# Antibody substitutions against a Halopelagius protein

A surface that mixes exposed hydrocarbon with charged side chains poses a chemical dilemma: covering the greasy groups is favorable, but stripping water from the neighboring charges is costly. The target here, a Halobacterial output domain-containing protein from Halopelagius, presented such a surface across its helices and loops.

Target sequence: MNSPNENSNYRPSVAVVEHVAEHLDSDPLALKPLSNAIDPDVLDTFAETGSVAPDSELRFSYLGCDVVVFGDGRVQLSQADDAGDSSDRDE

Starting antibody Fv: VH: EVQLQESGPGLVKPSQSLSLTCTVTGYSITTIARWNWLRQLPGNKLEWMGYINYRGRTNYNPSLKRRISITRDTSKNQFFLQLNSVTTEDTATYYCARQDYDAYNALAYWGQGTSVTVSS VL: DIQMTQTTSSLSASLGDRVTISCRASQDISKYLNWYQQKPDGTVKLLIYYASNLHSGVPSRFSGSGSGTDYSLTISNLDQDDIATYFCQQSEDDLLTFGGGTKLEIK

Computed backbone of the complex, before any changes:
């Protein structure tokens, strides 16, 4: 589930870790660090208010998940074994 | 800004239970983190005892698994240690600490520690 | 269990010196190595996390290095405030384990 980007303490980098941990049925602190896949500050800066258009996308892979961070701070993810229906990518 | 503070009795009799409280201010215990208990035994021996995470899941050191219980009260922003059937070997300084994702699972913030003596 | 070894139990040095404290893991811990400072009053603070990252508020004269099984903490320009015991600790697995500590004294 995407988190609304209305909270001033909201960090997309933390949200990515939470979404991936939930998808893997794992504790966020048990995951290999996000910094192995992408600089967390890049994610957080990308989604700052006014940095880019709200529907702009930043895409990367993390722990077998295809992660999308939007310019408004929303996070979506999928993986091959969970998202065998690639028709959802158009949404 | 986040602060942790241990509290509880400093003296416990053998075979009784040790009960400690960690009071957390400046950060919600329901926000992403693991909330740990540790102790320092004689000879500078730091031992991890266990944690309760921000969702209420627990994990314990196997050496203590049959005697330890970690619980929380989210309304008071507190988490608790109970260690049953104590012996003099449980005499230690006890710490609570927050384990942070942002610090690569390091114990980023510690309480001041509380001394507990197990003696008849 | 991953054993953490600090072979130096105590160290005496002069103000302004540079000292290095070593830590060895019994197996590869993939840089999940943290350093803590315990002051004489028992208070504990994180200094370095993930082998080399300086925790917020820690002076830059502290630095960490290493990989695999071998890690070190370096303290440059020793100050009176550095009198403490220094512990390494691994967080590669859930069973957190600590080194035996290295006590630093200023002579």
């Amino acid at each position: 589930m995407n988190s609304p980007n209305e909270n001033s303490n909201y960090r997309p980098s933390v949200a990515v870790v939470e979404h991936v941990a939930e998808h893997l049925d794992s504790d966020p602190l048990a995951l290999k660090p996000l910094s192995n896949a992408i600089d967390p500050d890049v994610l957080d800066t990308f989604a700052e208010t006014g940095s880019v258009a709200p529907d702009s996308e930043l895409r990367f892979s993390y722990l077998g998940c295809d992660v999308v961070v939007f310019g408004d701070g929303r996070v979506q993810l999928s993986q091959a074994d969970d998202a065998g229906d690639s028709s959802d990518r158009d949404e | 800004e986040v602060q942790l503070q241990e509290s509880g009795p400093g003296l416990v009799k053998p075979s009784q239970s040790l009960s400690l409280t960690c009071t957390v201010t400046g950060y919600s215990i329901t926000t992403i983190a693991r909330w740990n208990w540790l102790r320092q035994l004689p000879g500078n021996k730091l031992e991890w005892m266990g944690y309760i995470n921000y969702r209420g899941r627990t994990n314990y050191n196997p050496s203590l698994k049959r005697r330890i219980s970690i619980t929380r009260d989210t309304s008071k922003n507190q988490f608790f240690l109970q260690l049953n059937s104590v012996t003099t070997e449980d005499t230690a300084t006890y710490y609570c600490a927050r384990q942070d994702y942002d610090a690569y699972n390091a114990l980023a913030y510690w309480g001041q520690g509380t001394s507990v003596t197990v003696s008849s | 269990d991953i054993q953490m070894t600090q072979t130096t139990s105590s160290l005496s040095a002069s103000l302004g010196d540079r000292v290095t404290i070593s830590c060895r893991a019994s197996q590869d811990i993939s840089k999940y190595l943290n350093w803590y400072q315990q002051k004489p009053d028992g208070t504990v603070k994180l200094l370095i996390y993930y082998a080399s990252n300086l925790h917020s508020g820690v002076p830059s004269r502290f630095s960490g290095s290493g990989s695999g099984t071998d890690y070190s903490l370096t303290i440059s320009n020793l100050d009176q405030d550095d009198i403490a015991t220094y512990f390494c600790q691994q967080s590669e697995d859930d069973l957190l384990t600590f080194g035996g500590g290295t006590k630093l004294e200023i002579k």

Every structure and binding outcome described here was predicted by computer, and none was measured. Numbering is sequential along each chain, and antibody residues are marked heavy or light. Each mutant was built on, and compared with, the best design so far, called the incumbent.

Mutant 1. Heavy Tyr101 to Phe in CDR-H3 and light Tyr50 to Phe in CDR-L2 each removed a hydroxyl. Their original contacts were unknown, because the starting antibody could not be placed reliably on the target. Computed binding went down. The mutant's placement was also uncertain, leaving no structural explanation.

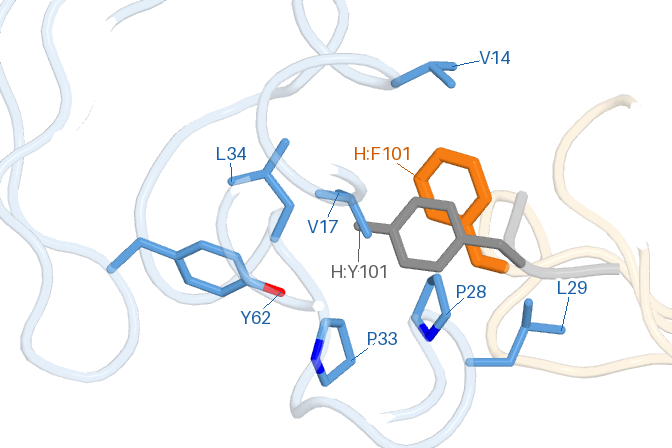
Heavy Tyr101 to Phe, with the old side chain gray, the new one orange, and target residues including Val17 and Leu29 blue. Each close-up shows one of several predicted models, with close polar atoms joined by dashes; the text counts only contacts that most of the models share.

Mutant 2. Heavy Asp100 to Arg and heavy Tyr101 to Arg made CDR-H3 more positive, at positions with no known partners. The pair was predicted to be harmful. No dependable binding geometry emerged to show why.

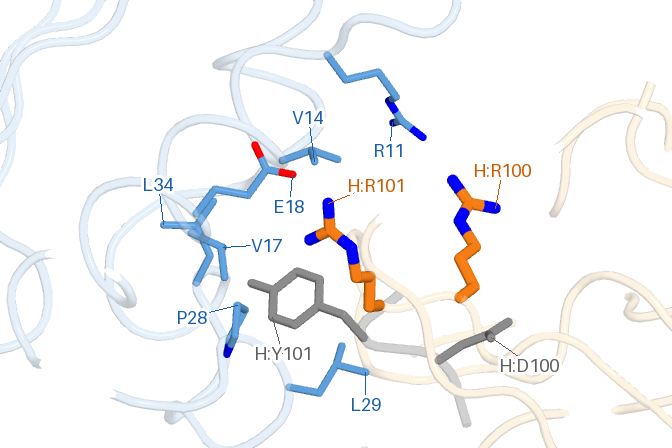
Heavy Asp100 to Arg and Tyr101 to Arg, with target Arg11, Val17 and Leu29.

Mutant 3. Heavy Asn105 to His exchanged a CDR-H3 amide, its contacts undefined, for an imidazole ring. This was expected to reduce affinity, although the complex remained too uncertain to interpret.

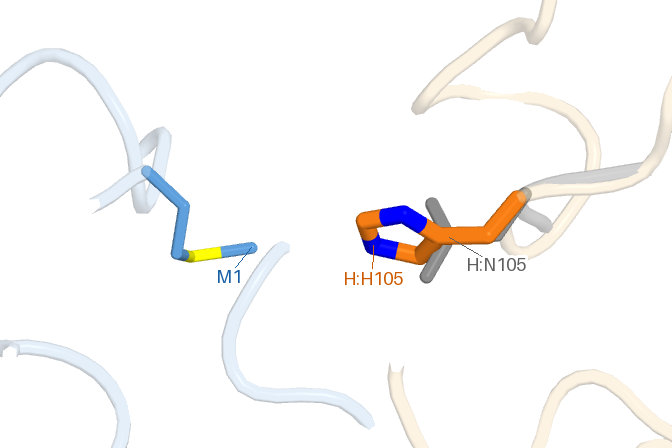
Heavy Asn105 to His, with target Met1 and the old binder superimposed on the new pose.

Mutant 4. Heavy Tyr51 to Arg in CDR-H2 and light Tyr32 to Leu in CDR-L1 removed two aromatic rings of unknown role. The result was expected to be a weaker binder. Again there were no trustworthy contacts to examine, and the starting design remained the incumbent.

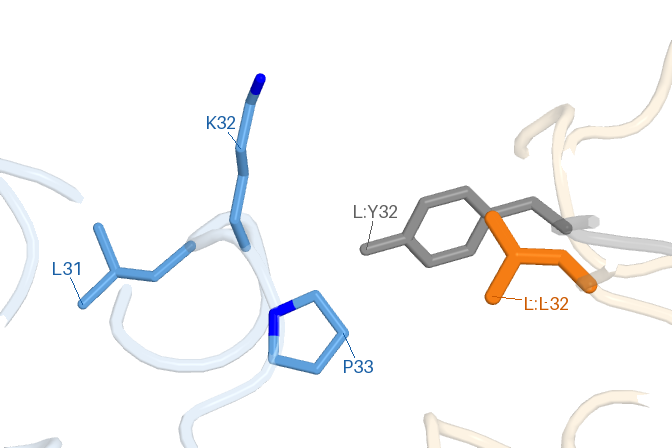
Light Tyr32 to Leu, with target Leu31, Lys32 and Pro33.

Mutant 5. Heavy Tyr54 to Ser shrank a CDR-H2 side chain that had no assigned contacts. Computed binding went up sharply, and this became the incumbent. The antibody now had a defined placement, with the serine only grazing target Pro28. Since serine contributed so little contact, the likely benefit was removal of a ring that had obstructed the loop's approach.

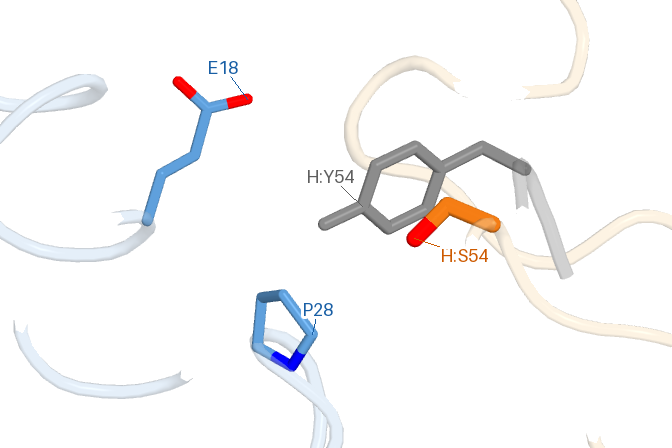
Heavy Tyr54 to Ser, with target Glu18 and Pro28.

Mutant 6. Heavy Asp102 to Asn neutralized a CDR-H3 carboxylate that formed a salt bridge with target Arg11. The substitution was predicted to be very harmful. Asparagine made only glancing contact with target Arg11 and Val14. Because the two side chains are nearly the same size, the lost charge was the probable cause.

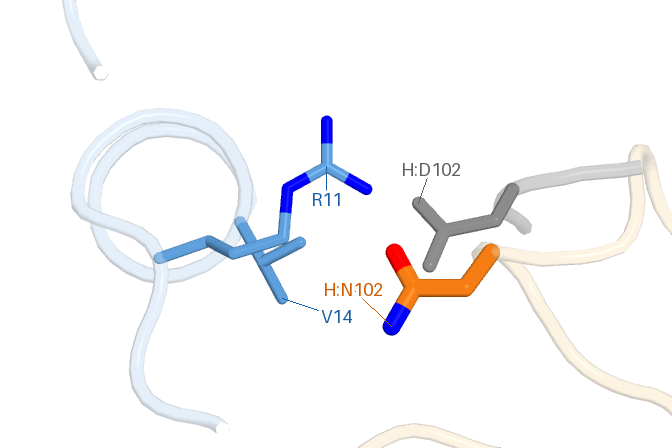
Heavy Asp102 to Asn, with target Arg11 and Val14.

Mutant 7. Heavy Asn53 to Ser in CDR-H2 was paired with heavy Asn105 to Phe. The first asparagine lay against target Asp27 and hydrogen-bonded to it; the second rested on target Leu29 and hydrogen-bonded to its backbone. Computed binding fell steeply, and the antibody could no longer be placed reliably. Serine may have been too short, and a phenyl ring cannot replace an amide's hydrogen bond, but neither effect was isolated.

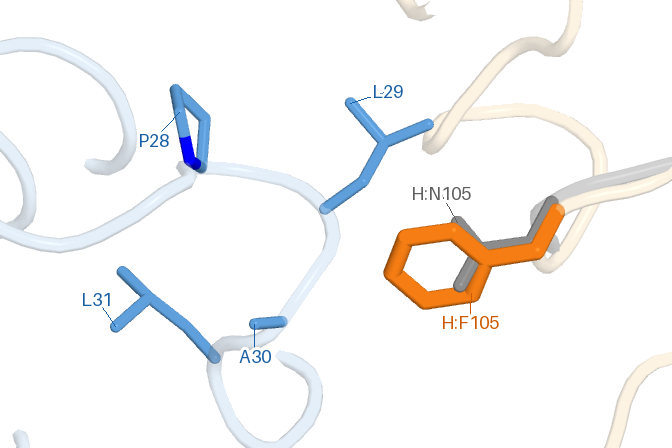
Heavy Asn105 to Phe, overlaid on the earlier pose, with target Pro28, Leu29 and Ala30.

Mutant 8. Heavy Ala33 to Ile in CDR-H1 and heavy Gln99 to Tyr in CDR-H3 added bulk around target Leu29, which the alanine brushed and the glutamine pressed against. This mutant was expected to be a much weaker binder. It had no settled orientation, perhaps because one or both larger side chains crowded the leucine.

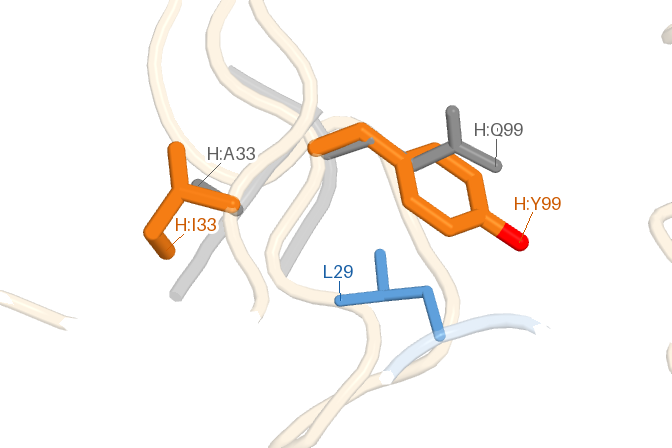
Heavy Ala33 to Ile and Gln99 to Tyr, overlaid on the earlier pose, with target Leu29.

Mutant 9. Heavy Thr31 to Arg in CDR-H1 and heavy Tyr104 to Lys in CDR-H3 replaced residues that lightly touched target Glu18 and Ser35, respectively. Together they were expected to enhance affinity, and both entered the incumbent. The arginine formed a salt bridge with target Glu18, while the lysine found no lasting partner and heavy Arg55 lost its hydrogen bond to the target Ser26 backbone. The new ion pair plausibly explained the gain, though the lysine's share was unknown.

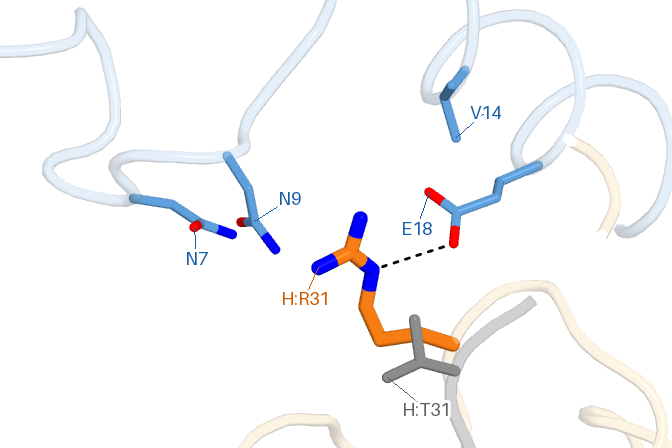
Heavy Thr31 to Arg, with target Val14 and Glu18.

Mutant 10. Heavy Arg34 to His in CDR-H1 came with heavy Tyr51 to Trp. The arginine formed a salt bridge with target Asp27 and leaned on Leu29, whereas the tyrosine scarcely reached Asp27. Computed binding went far down. Histidine touched both target residues but offered a hydrogen bond in place of the salt bridge, and tryptophan stayed marginal. Heavy Asn53 also lost packing against target Asp27, as did heavy Gln99 and Tyr101 against target Leu29. The missing charge, the larger ring, or both may have loosened the surrounding interface.

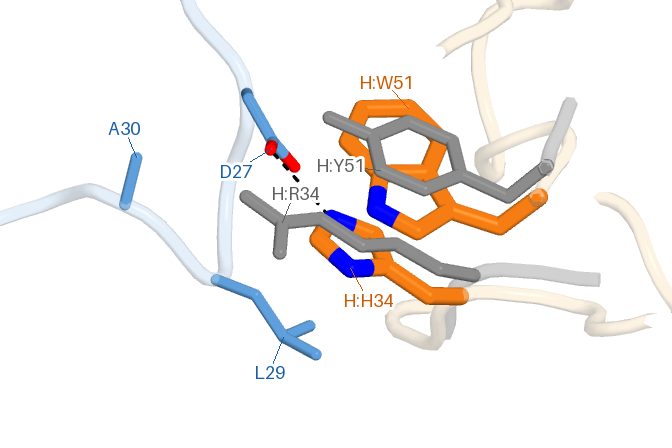
Heavy Arg34 to His and Tyr51 to Trp, with target Asp27 and Leu29.

Mutant 11. Heavy Ile32 to Phe altered a CDR-H1 residue nestled among target Val14, Val17, Glu18, Pro28 and Leu29, its backbone hydrogen-bonded to Glu18. This was expected to reduce affinity greatly, and no reliable complex remained. Hydrophobicity alone was apparently insufficient: a broad, flat ring probably could not fit where the compact, branched chain had sat.

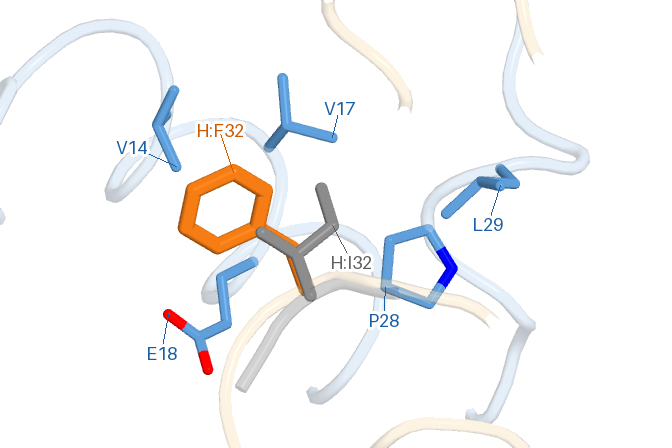
Heavy Ile32 to Phe, with target Val14, Val17, Glu18, Pro28 and Leu29.

Mutant 12. Heavy Ile32 to Asn put a polar group in that same largely nonpolar patch, while heavy Arg55 to His replaced a CDR-H2 residue salt-bridged to target Asp25. The combination was predicted to be severely harmful, and the binding geometry became uncertain. Burying an amide and giving up an ion pair were both plausible costs, but could not be separated.

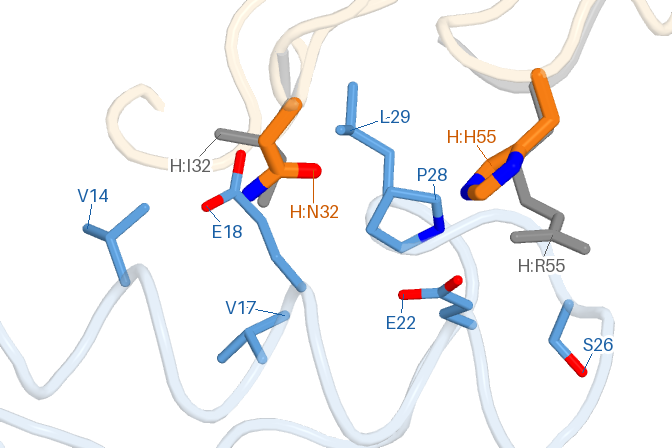
Heavy Ile32 to Asn and Arg55 to His, overlaid on the earlier pose, with target Val17, Glu18, Ser26 and Pro28.

Mutant 13. Heavy Tyr101 to Trp enlarged a ring that lay against target Val17 and Leu29. The substitution was predicted to be harmless but no improvement, so the incumbent stayed. Tryptophan kept those contacts and extended to target Ser13 and Val14. The position seemed to have spare room, though filling it brought no evident benefit.

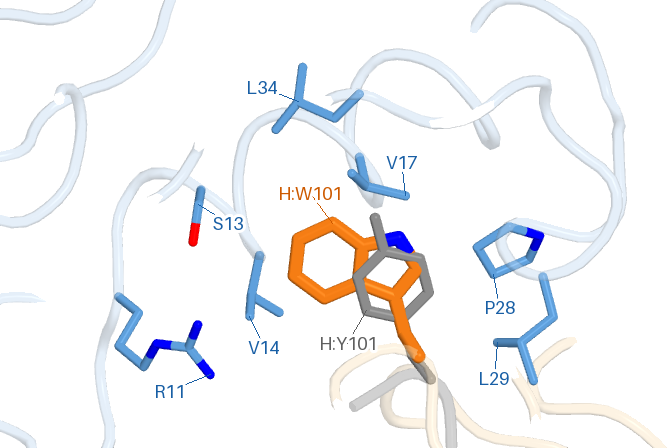
Heavy Tyr101 to Trp, with target Ser13, Val14, Val17 and Leu29.

Mutant 14. Heavy Arg57 to Lys in CDR-H2 and heavy Asp102 to Glu conserved the charges of residues salt-bridged to target Asp25 and Arg11, respectively. Computed binding was essentially unchanged, and neither was retained. Glutamate preserved its bridge and packed against target Arg11 and Val14. Lysine made no persistent contact, while heavy Arg55 settled against target Asp25. Charge seemed to matter more than length at heavy position 102, although opposing effects might have cancelled.

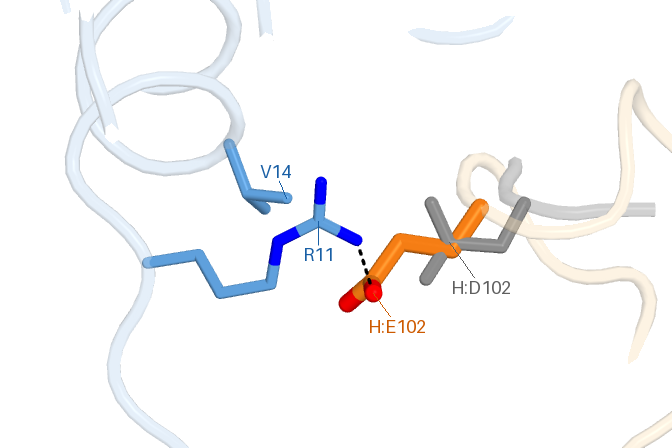
Heavy Asp102 to Glu, with target Arg11 and Val14.

Mutant 15. Heavy Ala33 to Gly removed a methyl group that skimmed target Leu29, and light Glu92 to Asp shortened a CDR-L3 residue with no consistent target contact. The pair was predicted to be helpful and joined the incumbent. Glycine still only skimmed the leucine, and aspartate remained unengaged. Elsewhere, heavy Arg31 gained packing against target Glu18, while heavy Gln99 eased away from target Leu29. Glycine may have let CDR-H1 adjust, but the contacts did not establish which substitution helped.

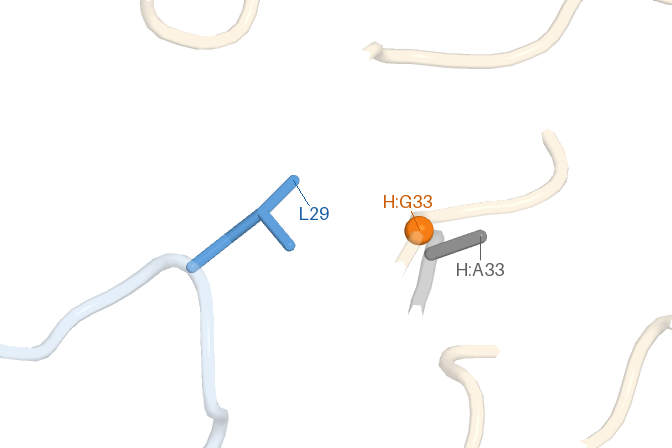
Heavy Ala33 to Gly, with target Leu29.

Mutant 16. Heavy Arg55 to Tyr accompanied heavy Gln99 to Ile. The arginine formed a salt bridge with target Asp25 and once more hydrogen-bonded to the target Ser26 backbone; the glutamine hardly met target Leu29. A far weaker binder was expected, and its placement was unresolved. Losing the arginine's polar contacts was a reasonable explanation, although the branched isoleucine might also have fitted poorly.

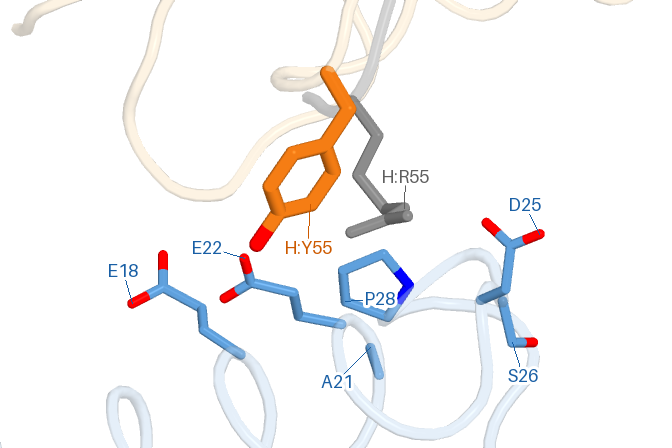
Heavy Arg55 to Tyr, overlaid on the earlier pose, with target Glu22, Asp25 and Ser26.

The best design overall was mutant 15, carrying heavy Thr31 to Arg, Ala33 to Gly, Tyr54 to Ser and Tyr104 to Lys, plus light Glu92 to Asp. It was expected to be a much stronger binder than the starting antibody, and its interface was modelled with moderate confidence.

Final sequence: VH: EVQLQESGPGLVKPSQSLSLTCTVTGYSITRIGRWNWLRQLPGNKLEWMGYINSRGRTNYNPSLKRRISITRDTSKNQFFLQLNSVTTEDTATYYCARQDYDAKNALAYWGQGTSVTVSS VL: DIQMTQTTSSLSASLGDRVTISCRASQDISKYLNWYQQKPDGTVKLLIYYASNLHSGVPSRFSGSGSGTDYSLTISNLDQDDIATYFCQQSDDDLLTFGGGTKLEIK

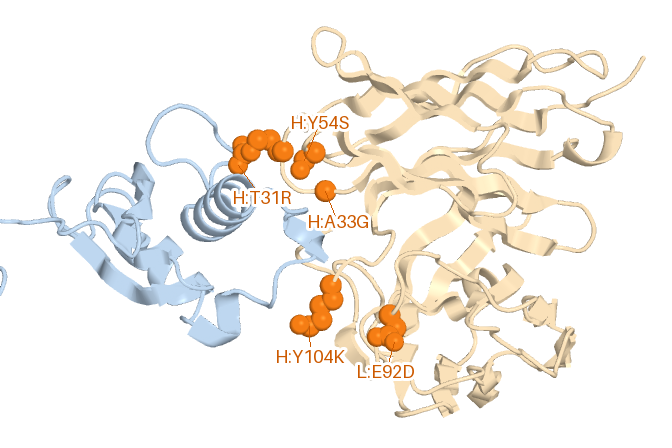
The final complex, with the target pale blue, the antibody pale orange, and side chains that differ from the start as orange spheres.

The predictions favored a heavy-chain interface with a closely fitted nonpolar center. Heavy Ile32 supplied compact, branched hydrocarbon against target Val14, Val17, Pro28 and Leu29, supported by Tyr or Trp at heavy position 101. Around it they favored complementary charges: heavy Arg31 for target Glu18, heavy Arg34 for target Asp27, heavy Arg55 and the seemingly more replaceable Arg57 for target Asp25, and an acid at heavy position 102 for target Arg11. Heavy Asn53 and Asn105 added hydrogen bonds to target Asp27 and the Leu29 backbone.

The predictions also preferred a small residue at heavy position 54 and, less certainly, at 33. They argued most directly against Phe at heavy position 32 and against neutralizing heavy Asp102. The paired substitutions further suggested avoiding extra bulk at heavy positions 33 and 99, or the loss of heavy Arg34, Arg55 and the two asparagines.